# Side-chain changes in a minibinder against a flavohemoprotein globin domain

The target was the globin domain of Xylella fastidiosa flavohemoprotein: SFSPHTITLIKSTVPLLAEHGTTIIEAMYHRLFEDPQIEALFNQANQKNGTQIHALAGAILAYARNIDNPGVLASAIERIAQKHVGYAIHPEHYPHVATALLGAIKKVLGDVATSEVLEAWGEAYWFIANLLKDREA

The starting binder had 82 residues: SEESRRDAIMTFLAMIKIQAAAFEIWFEANKDKSDDPEAVREMKRAIDQLFDVIEEAMREGSISDEQLQRIISLNDRISELM

Here is the predicted structure of the unmutated complex.
Amino acid sequence: SFSPHTITLIKSTVPLLAEHGTTIIEAMYHRLFEDPQIEALFNQANQKNGTQIHALAGAILAYARNIDNPGVLASAIERIAQKHVGYAIHPEHYPHVATALLGAIKKVLGDVATSEVLEAWGEAYWFIANLLKDREA
Amino acid sequence: SEESRRDAIMTFLAMIKIQAAAFEIWFEANKDKSDDPEAVREMKRAIDQLFDVIEEAMREGSISDEQLQRIISLNDRISELM
Repeated sequence: SFSPHTITLIKSTVPLLAEHGTTIIEAMYHRLFEDPQIEALFNQANQKNGTQIHALAGAILAYARNIDNPGVLASAIERIAQKHVGYAIHPEHYPHVATALLGAIKKVLGDVATSEVLEAWGEAYWFIANLLKDREA
Repeated sequence: SEESRRDAIMTFLAMIKIQAAAFEIWFEANKDKSDDPEAVREMKRAIDQLFDVIEEAMREGSISDEQLQRIISLNDRISELM
């Protein structure tokens, strides 16, 4: 599914995601949710122990670790497509999430987050987001 | 404003749906490595339930306290099973 070059770049970030994942997600939340009304909603989700932040960091790490497993990715896509027919989301939400995630990766990973690394993560993000967006239509 | 709040809720739900898809990827990568078939079934069910509550909230354009607590509980359970 992904080129060997993209896989290599994503895999190169795995140790840093394992070490800094929650910091990346915190930075992502800050970029996404500055509105006090949104803050109140997500304070309930993260107020105790940062549960949502840890879950998202773990999910991103799991995706990165399996980016080179086309059979796993295909099985997951098939199951999502068969099981979960969803509500259509306005297209602007997925780009907003992408911008926040890539900005957070750049901020936290510093020099490791080269333009090539960010481009690889953009590709990986849109692989999932387009799957979900297509099924929601 | 109500429009801004709805937009924020939908952004949050989009993010959590991406997370749920990543959990499905982890599940597919690891389901055959487990020697505990009850844990495998529980993880599969929890991920399915997470998608269901997300899509329910998306359809409504809102998220109730009960739905939010359900998302939190499912995330906790999935993380524990990982």

The site was largely helical. The binder's first helix lay against nonpolar target residues such as Leu56, Tyr94 and Leu132, its second reached target Arg79 and His84, and its third met target Ala45 and Gln52. All structures and binding effects here were computed, not measured, and may be mistaken.

Each design was compared with the working design, the best so far, and only changes predicted to improve binding were carried forward.

## K17I+D76T

Binder Lys17 touched target Leu132 and formed a salt bridge with Glu136, while binder Asp76 lay against target Thr51. The predicted verdict was an equivalent binder. Ile17 met target Ile89 and Leu132, and Thr76 made only glancing contact. Nonpolar packing may have offset the lost salt bridge.

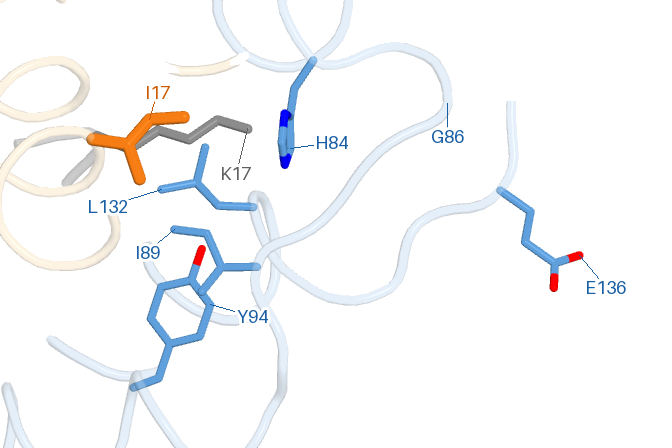
K17I, with the old side chain gray, the new one orange, and target residues including Ile89, Leu132 and Glu136 blue. Each close-up shows one of several predicted models, with close polar atoms joined by dashes; the text follows the consensus of the predictions, so the two can differ.

## S1E

Ser1, at the binder's tip, had no lasting target contact. Following S1E, the complex showed essentially unchanged predicted binding. Glu1 found no partner either, which probably made its charge irrelevant.

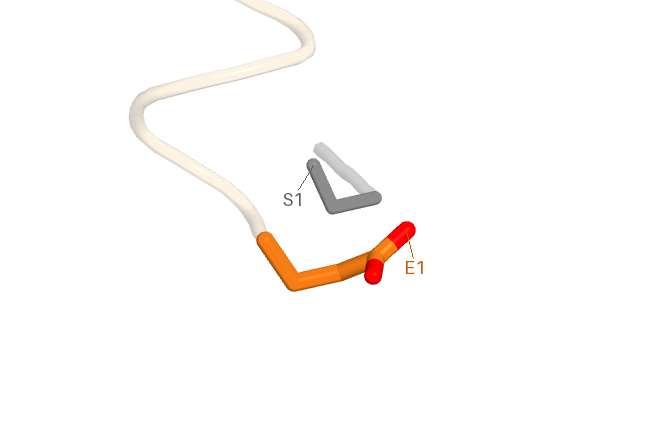
S1E, with no target residue near enough to draw.

## A14M+E24Q

Binder Ala14 touched target Tyr94, and binder Glu24 lay against target Ala76, Arg79 and Ile80, pairing with the arginine's charge. With both changes, engagement was predicted to be preserved. Met14 added target Ile89, His93 and Val97, while Gln24 kept its neighbors without the salt bridge. The effects may have canceled, or both been small.

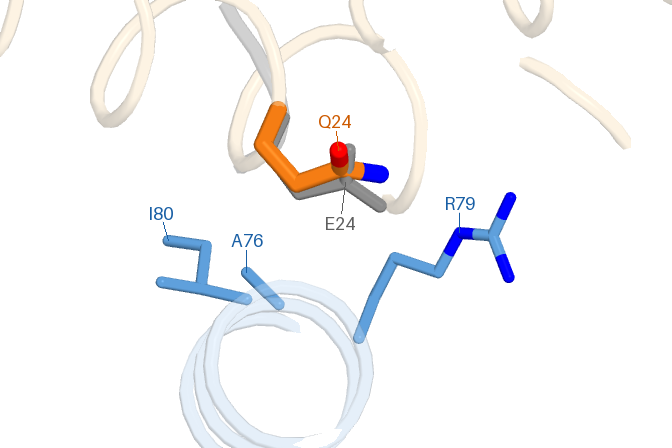
E24Q beside target Ala76, Arg79 and Ile80.

## R5N+K17F

Binder Arg5 rested on target Gln37, and binder Lys17 on target Leu132 and Glu136. Versus the working design, this variant was predicted to bind equally well. The binder shifted, with a backbone hydrogen bond joining Asn5 to Gln37 and Phe17 reaching target Ile80, Tyr87, Leu131 and Leu132. Again, nonpolar contacts seemed able to replace the lysine's salt bridge.

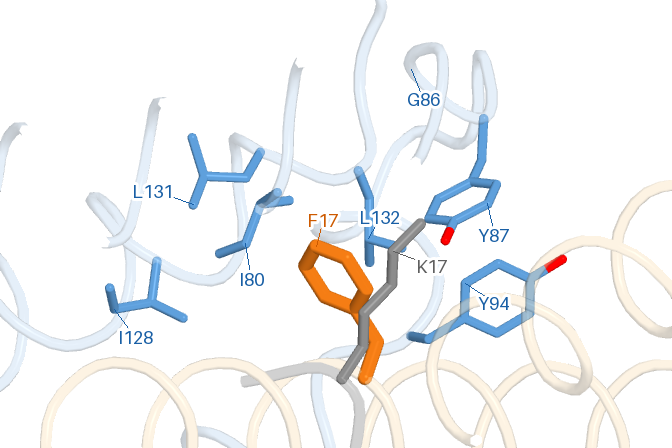
K17F among target Ile80, Tyr87, Leu131 and Leu132.

## E55S

This design shortened Glu55, which touched target His84 from the binder's second helix. Its modelled binding was neither stronger nor weaker. Ser55 met target Val85 instead, suggesting that a long acidic side chain was dispensable here.

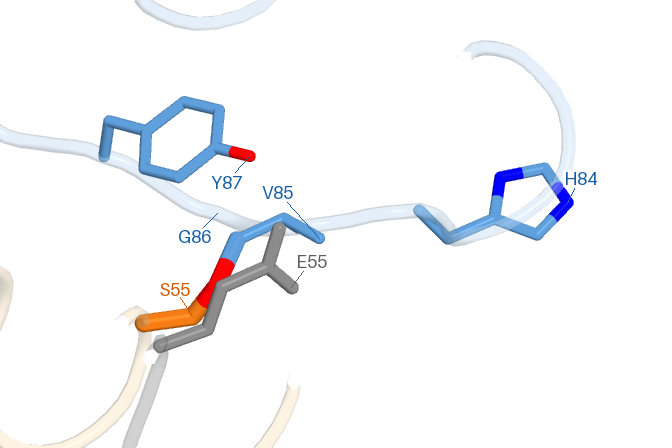
E55S near target His84, Val85 and Tyr87.

## I54V

Binder Ile54, also in the second helix, made no persistent target contact. The computed verdict was a comparable binder. Val54 stayed off the interface too, and the binder apparently tolerated losing one methyl group.

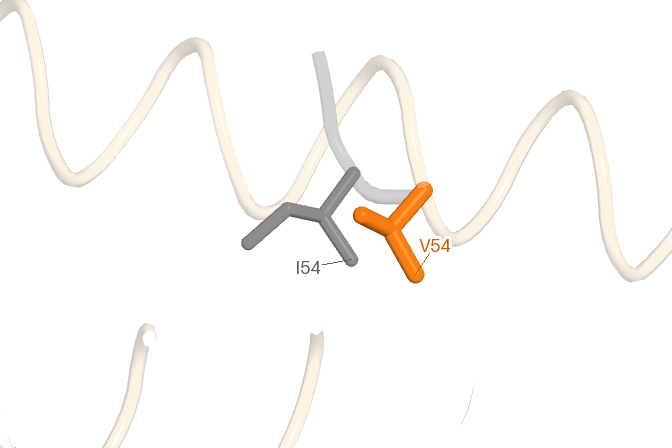
I54V, with no target residue within drawing range.

## I72D

Ile72, in the binder's third helix, rested against target Ala45. Following I72D, the complex showed improved predicted binding, and this became the working design. Asp72 only grazed target Ala45, Asn46, Gln47, Lys48 and Thr51. That mostly polar stretch, with its positive lysine, plausibly suited a carboxylate better than a hydrocarbon, though no firm contact at this position explained the gain.

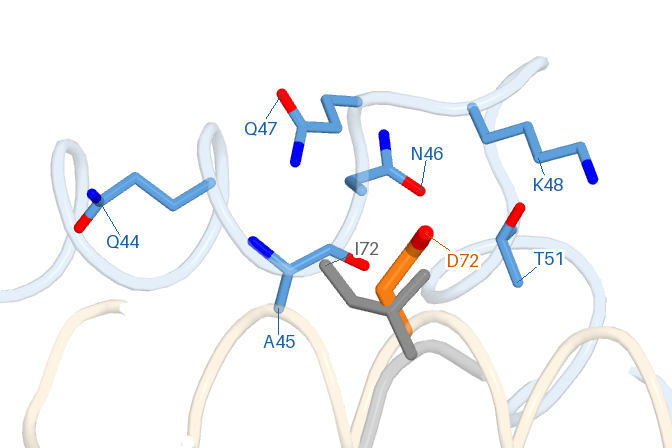
I72D beside target Ala45, Asn46, Gln47, Lys48 and Thr51.

## E24Q+S79K

Binder Glu24 formed its salt bridge with target Arg79, while binder Ser79 brushed target Ala55 from the third helix. With these changes, engagement was expected to hold steady. Gln24 kept its packing but lost the bridge, and Lys79 reached target His54. This again hinted that position 24 needed no charge.

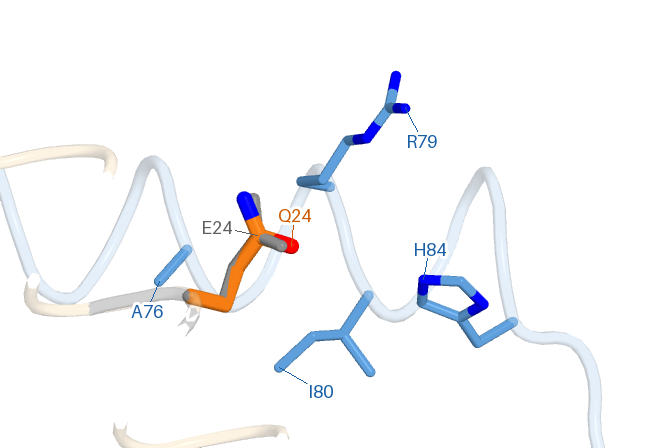
E24Q with target Ala76, Arg79, Ile80 and His84.

## S4H

Ser4, early in the binder's first helix, lightly touched target Gln37. Against the working design, S4H was predicted to be an equally good binder. His4 only skimmed target Asp35 and Gln37, probably too peripheral a contact to matter.

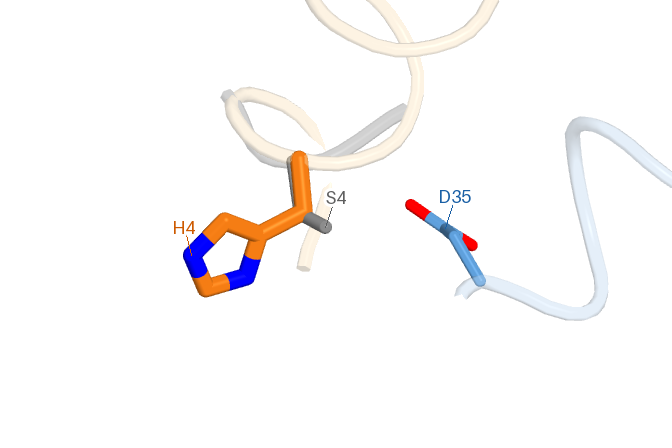
S4H near target Asp35.

## I18R

This design replaced binder Ile18, which nestled among target Tyr94, Tyr125, Ile128, Ala129 and Leu132. It was predicted to be a far weaker binder. No reliable placement emerged, so the arginine's contacts could not be read. A long, charged side chain was presumably costly to bury in that largely nonpolar pocket.

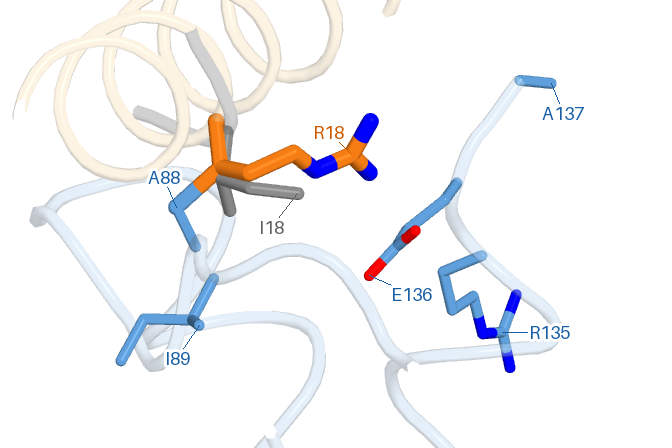
I18R, with the old binder overlaid on the new pose, near target Ile89, Arg135 and Glu136.

## A8T+R59V

Binder Ala8 touched target Ile38, and binder Arg59 leaned on target Tyr87. The verdict was equivalent predicted binding. Thr8 met target Gln37 and Ile38, while Val59 retained Tyr87. Keeping both original partners may explain why little changed.

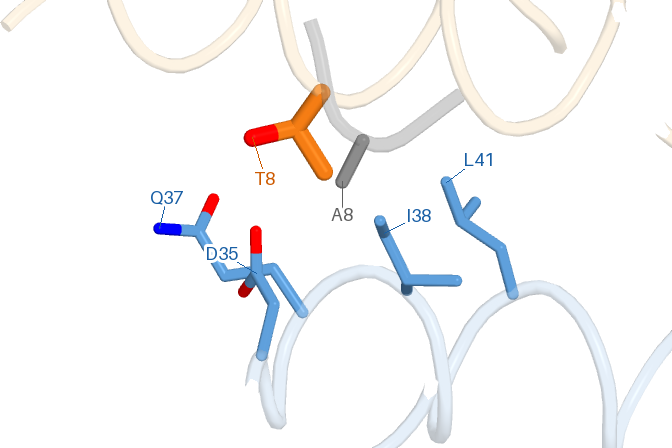
A8T beside target Asp35, Gln37, Ile38 and Leu41.

## M15F

Met15, midway along the binder's first helix, reached target Met28, Tyr29, Leu56 and Val97. Following M15F, predicted binding was greatly impaired. Phe15 kept those partners and added target Leu32, so its contacts did not explain the loss. Perhaps the rigid ring fitted less easily than flexible methionine as this binder was seated.

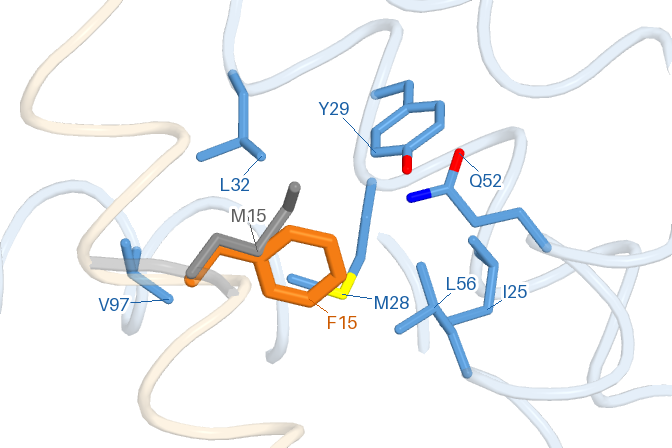
M15F among target Met28, Tyr29, Leu32, Leu56 and Val97.

## N75Y

Asn75, in the binder's third helix, lay against target Ala55. With tyrosine there, engagement was predicted to be impaired. Tyr75 met target Gln52 instead. Elsewhere, binder Thr11 lost its hydrogen bond to target His93, and binder Lys17 switched its salt bridge from target Glu136 to Glu92. The bulky ring may have disturbed the wider fit.

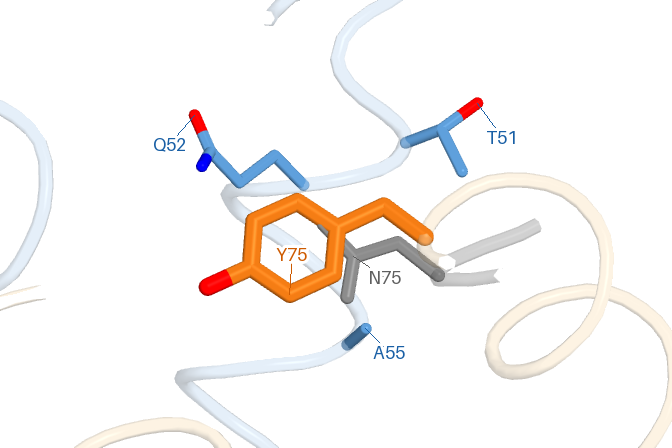
N75Y near target Thr51, Gln52 and Ala55.

## E24V

Binder Glu24 contacted target Ala76 and Ile80 as well as its salt-bridge partner, Arg79. Versus the working design, E24V was predicted to be the stronger binder, and it was carried forward with I72D. Val24 kept Ala76 and Ile80, while binder Ala21 gained target Leu132. Designs containing glutamine here had been neutral, so the benefit probably came from a compact nonpolar group on a nonpolar patch, beyond simply removing the charge.

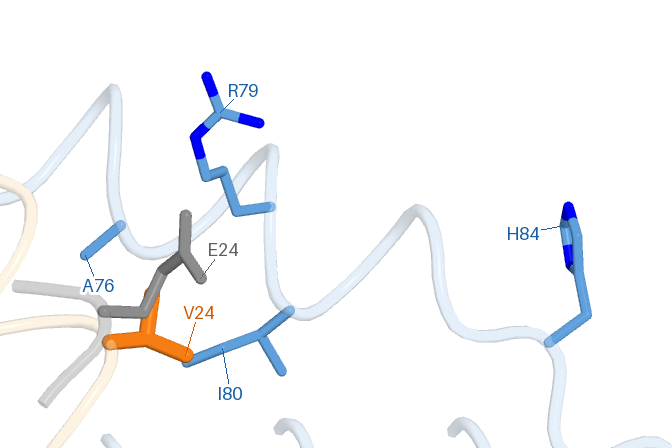
E24V beside target Ala76, Arg79 and Ile80.

## Q19Y

Built from the new working design, this variant replaced binder Gln19, which touched target Leu56. Its computed binding was neither stronger nor weaker. Tyr19 reached target Ile25, Met28, Leu56, Ala59 and Ile60, but the binder shifted and lost contacts with target Gln37 and Leu41. Those losses may have balanced the added packing.

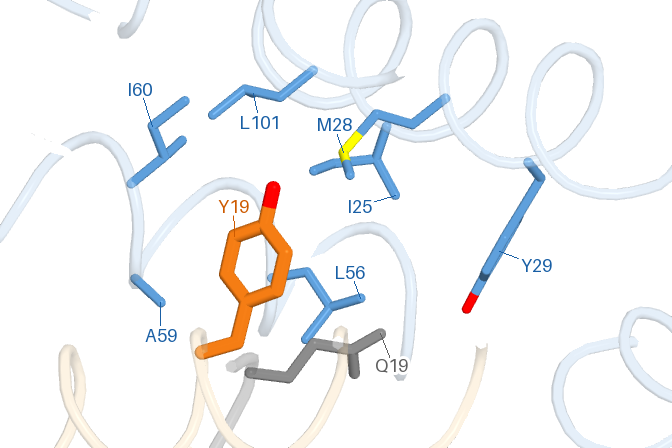
Q19Y among target Ile25, Met28, Leu56, Ala59 and Ile60.

## M15F in the I72D+E24V design

Binder Met15 now touched target Leu32, Phe42 and Val97. The predicted verdict on M15F was an improved binder, and the change was kept. Phe15 lay among target Met28, Tyr29, Phe42, Leu56 and Val97. Only E24V separated this design from the earlier, much poorer M15F variant. Valine may have reseated the helix so that the ring could fit beside aromatic Phe42, an example of how a change's effect can depend on the surrounding sequence.

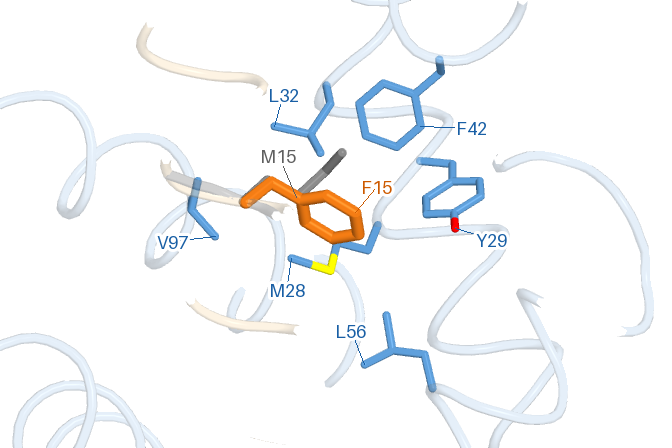
M15F among target Met28, Tyr29, Phe42, Leu56 and Val97.

## I47L

Ile47, in the binder's second helix, had no regular target partner. Following I47L, modelled binding was about the same. Leu47 had none either, and exchanging similar nonpolar side chains probably disturbed little.

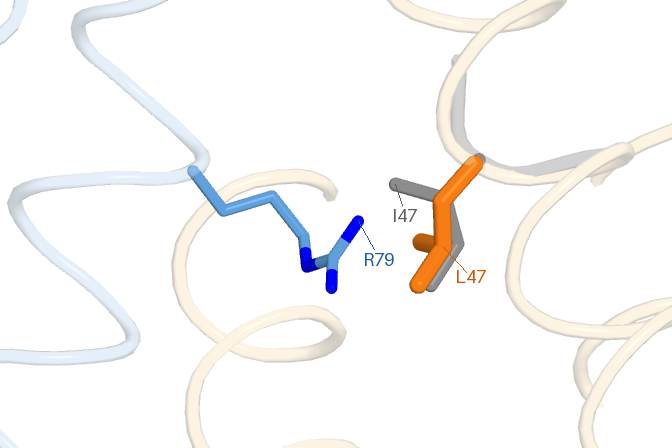
I47L near target Arg79.

## I16Q+A22L

In the first helix, binder Ile16 rested on target Gln47, and binder Ala22 scarcely reached target Ala59. With both changes, engagement was predicted to be enhanced, and both were kept. Gln16 hydrogen-bonded to Gln47, while Leu22 extended to target Tyr63 and Ile128. Matching two polar amides and filling a nonpolar gap could each have helped, but neither change was tested alone.

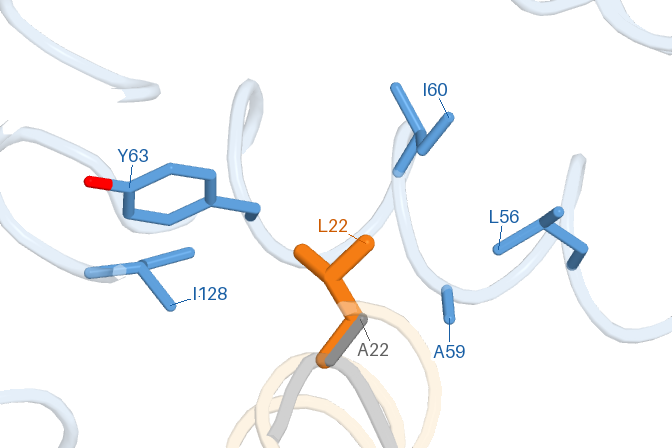
A22L among target Ala59, Tyr63 and Ile128.

## I16Q+A22L combined with I72D+E24V+M15F

The best design overall, predicted to bind far better than the start, was: SEESRRDAIMTFLAFQKIQAALFVIWFEANKDKSDDPEAVREMKRAIDQLFDVIEEAMREGSISDEQLQRIDSLNDRISELM

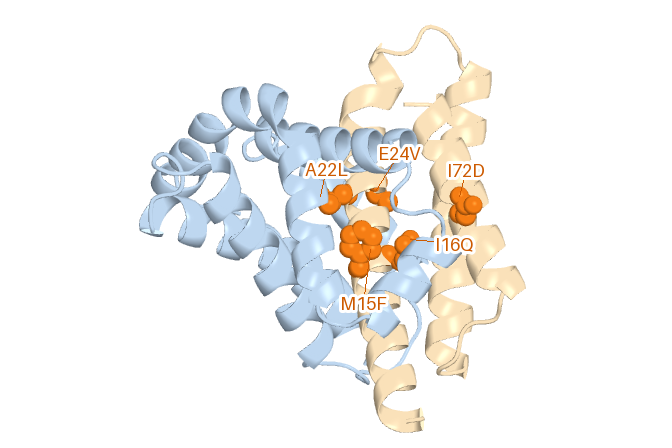
The final complex, with the target pale blue, the binder pale orange and the changed side chains as orange spheres.

## What the predictions favored

The predictions favored a nonpolar face on the binder's first helix. Ile18 occupied the pocket around target Tyr94 and Leu132, and Val24 covered target Ala76 and Ile80. Phe15 suited target Tyr29 and Phe42, but was favored only with Val24 present. Leu22, against target Tyr63 and Ile128, was favored as a pair with Gln16.

Polar side chains suited the target stretch from Asn46 to Gln52. In the final model, binder Gln16, Gln19 and Asn75 hydrogen-bonded to target Gln47, and binder Asp72 to target Gln52. Salt bridges from binder positions 17 and 24 appeared replaceable, and changes away from the interface offered nothing.

The predictions argued against arginine at binder position 18, tyrosine at 75, and phenylalanine at 15 while glutamate remained at 24.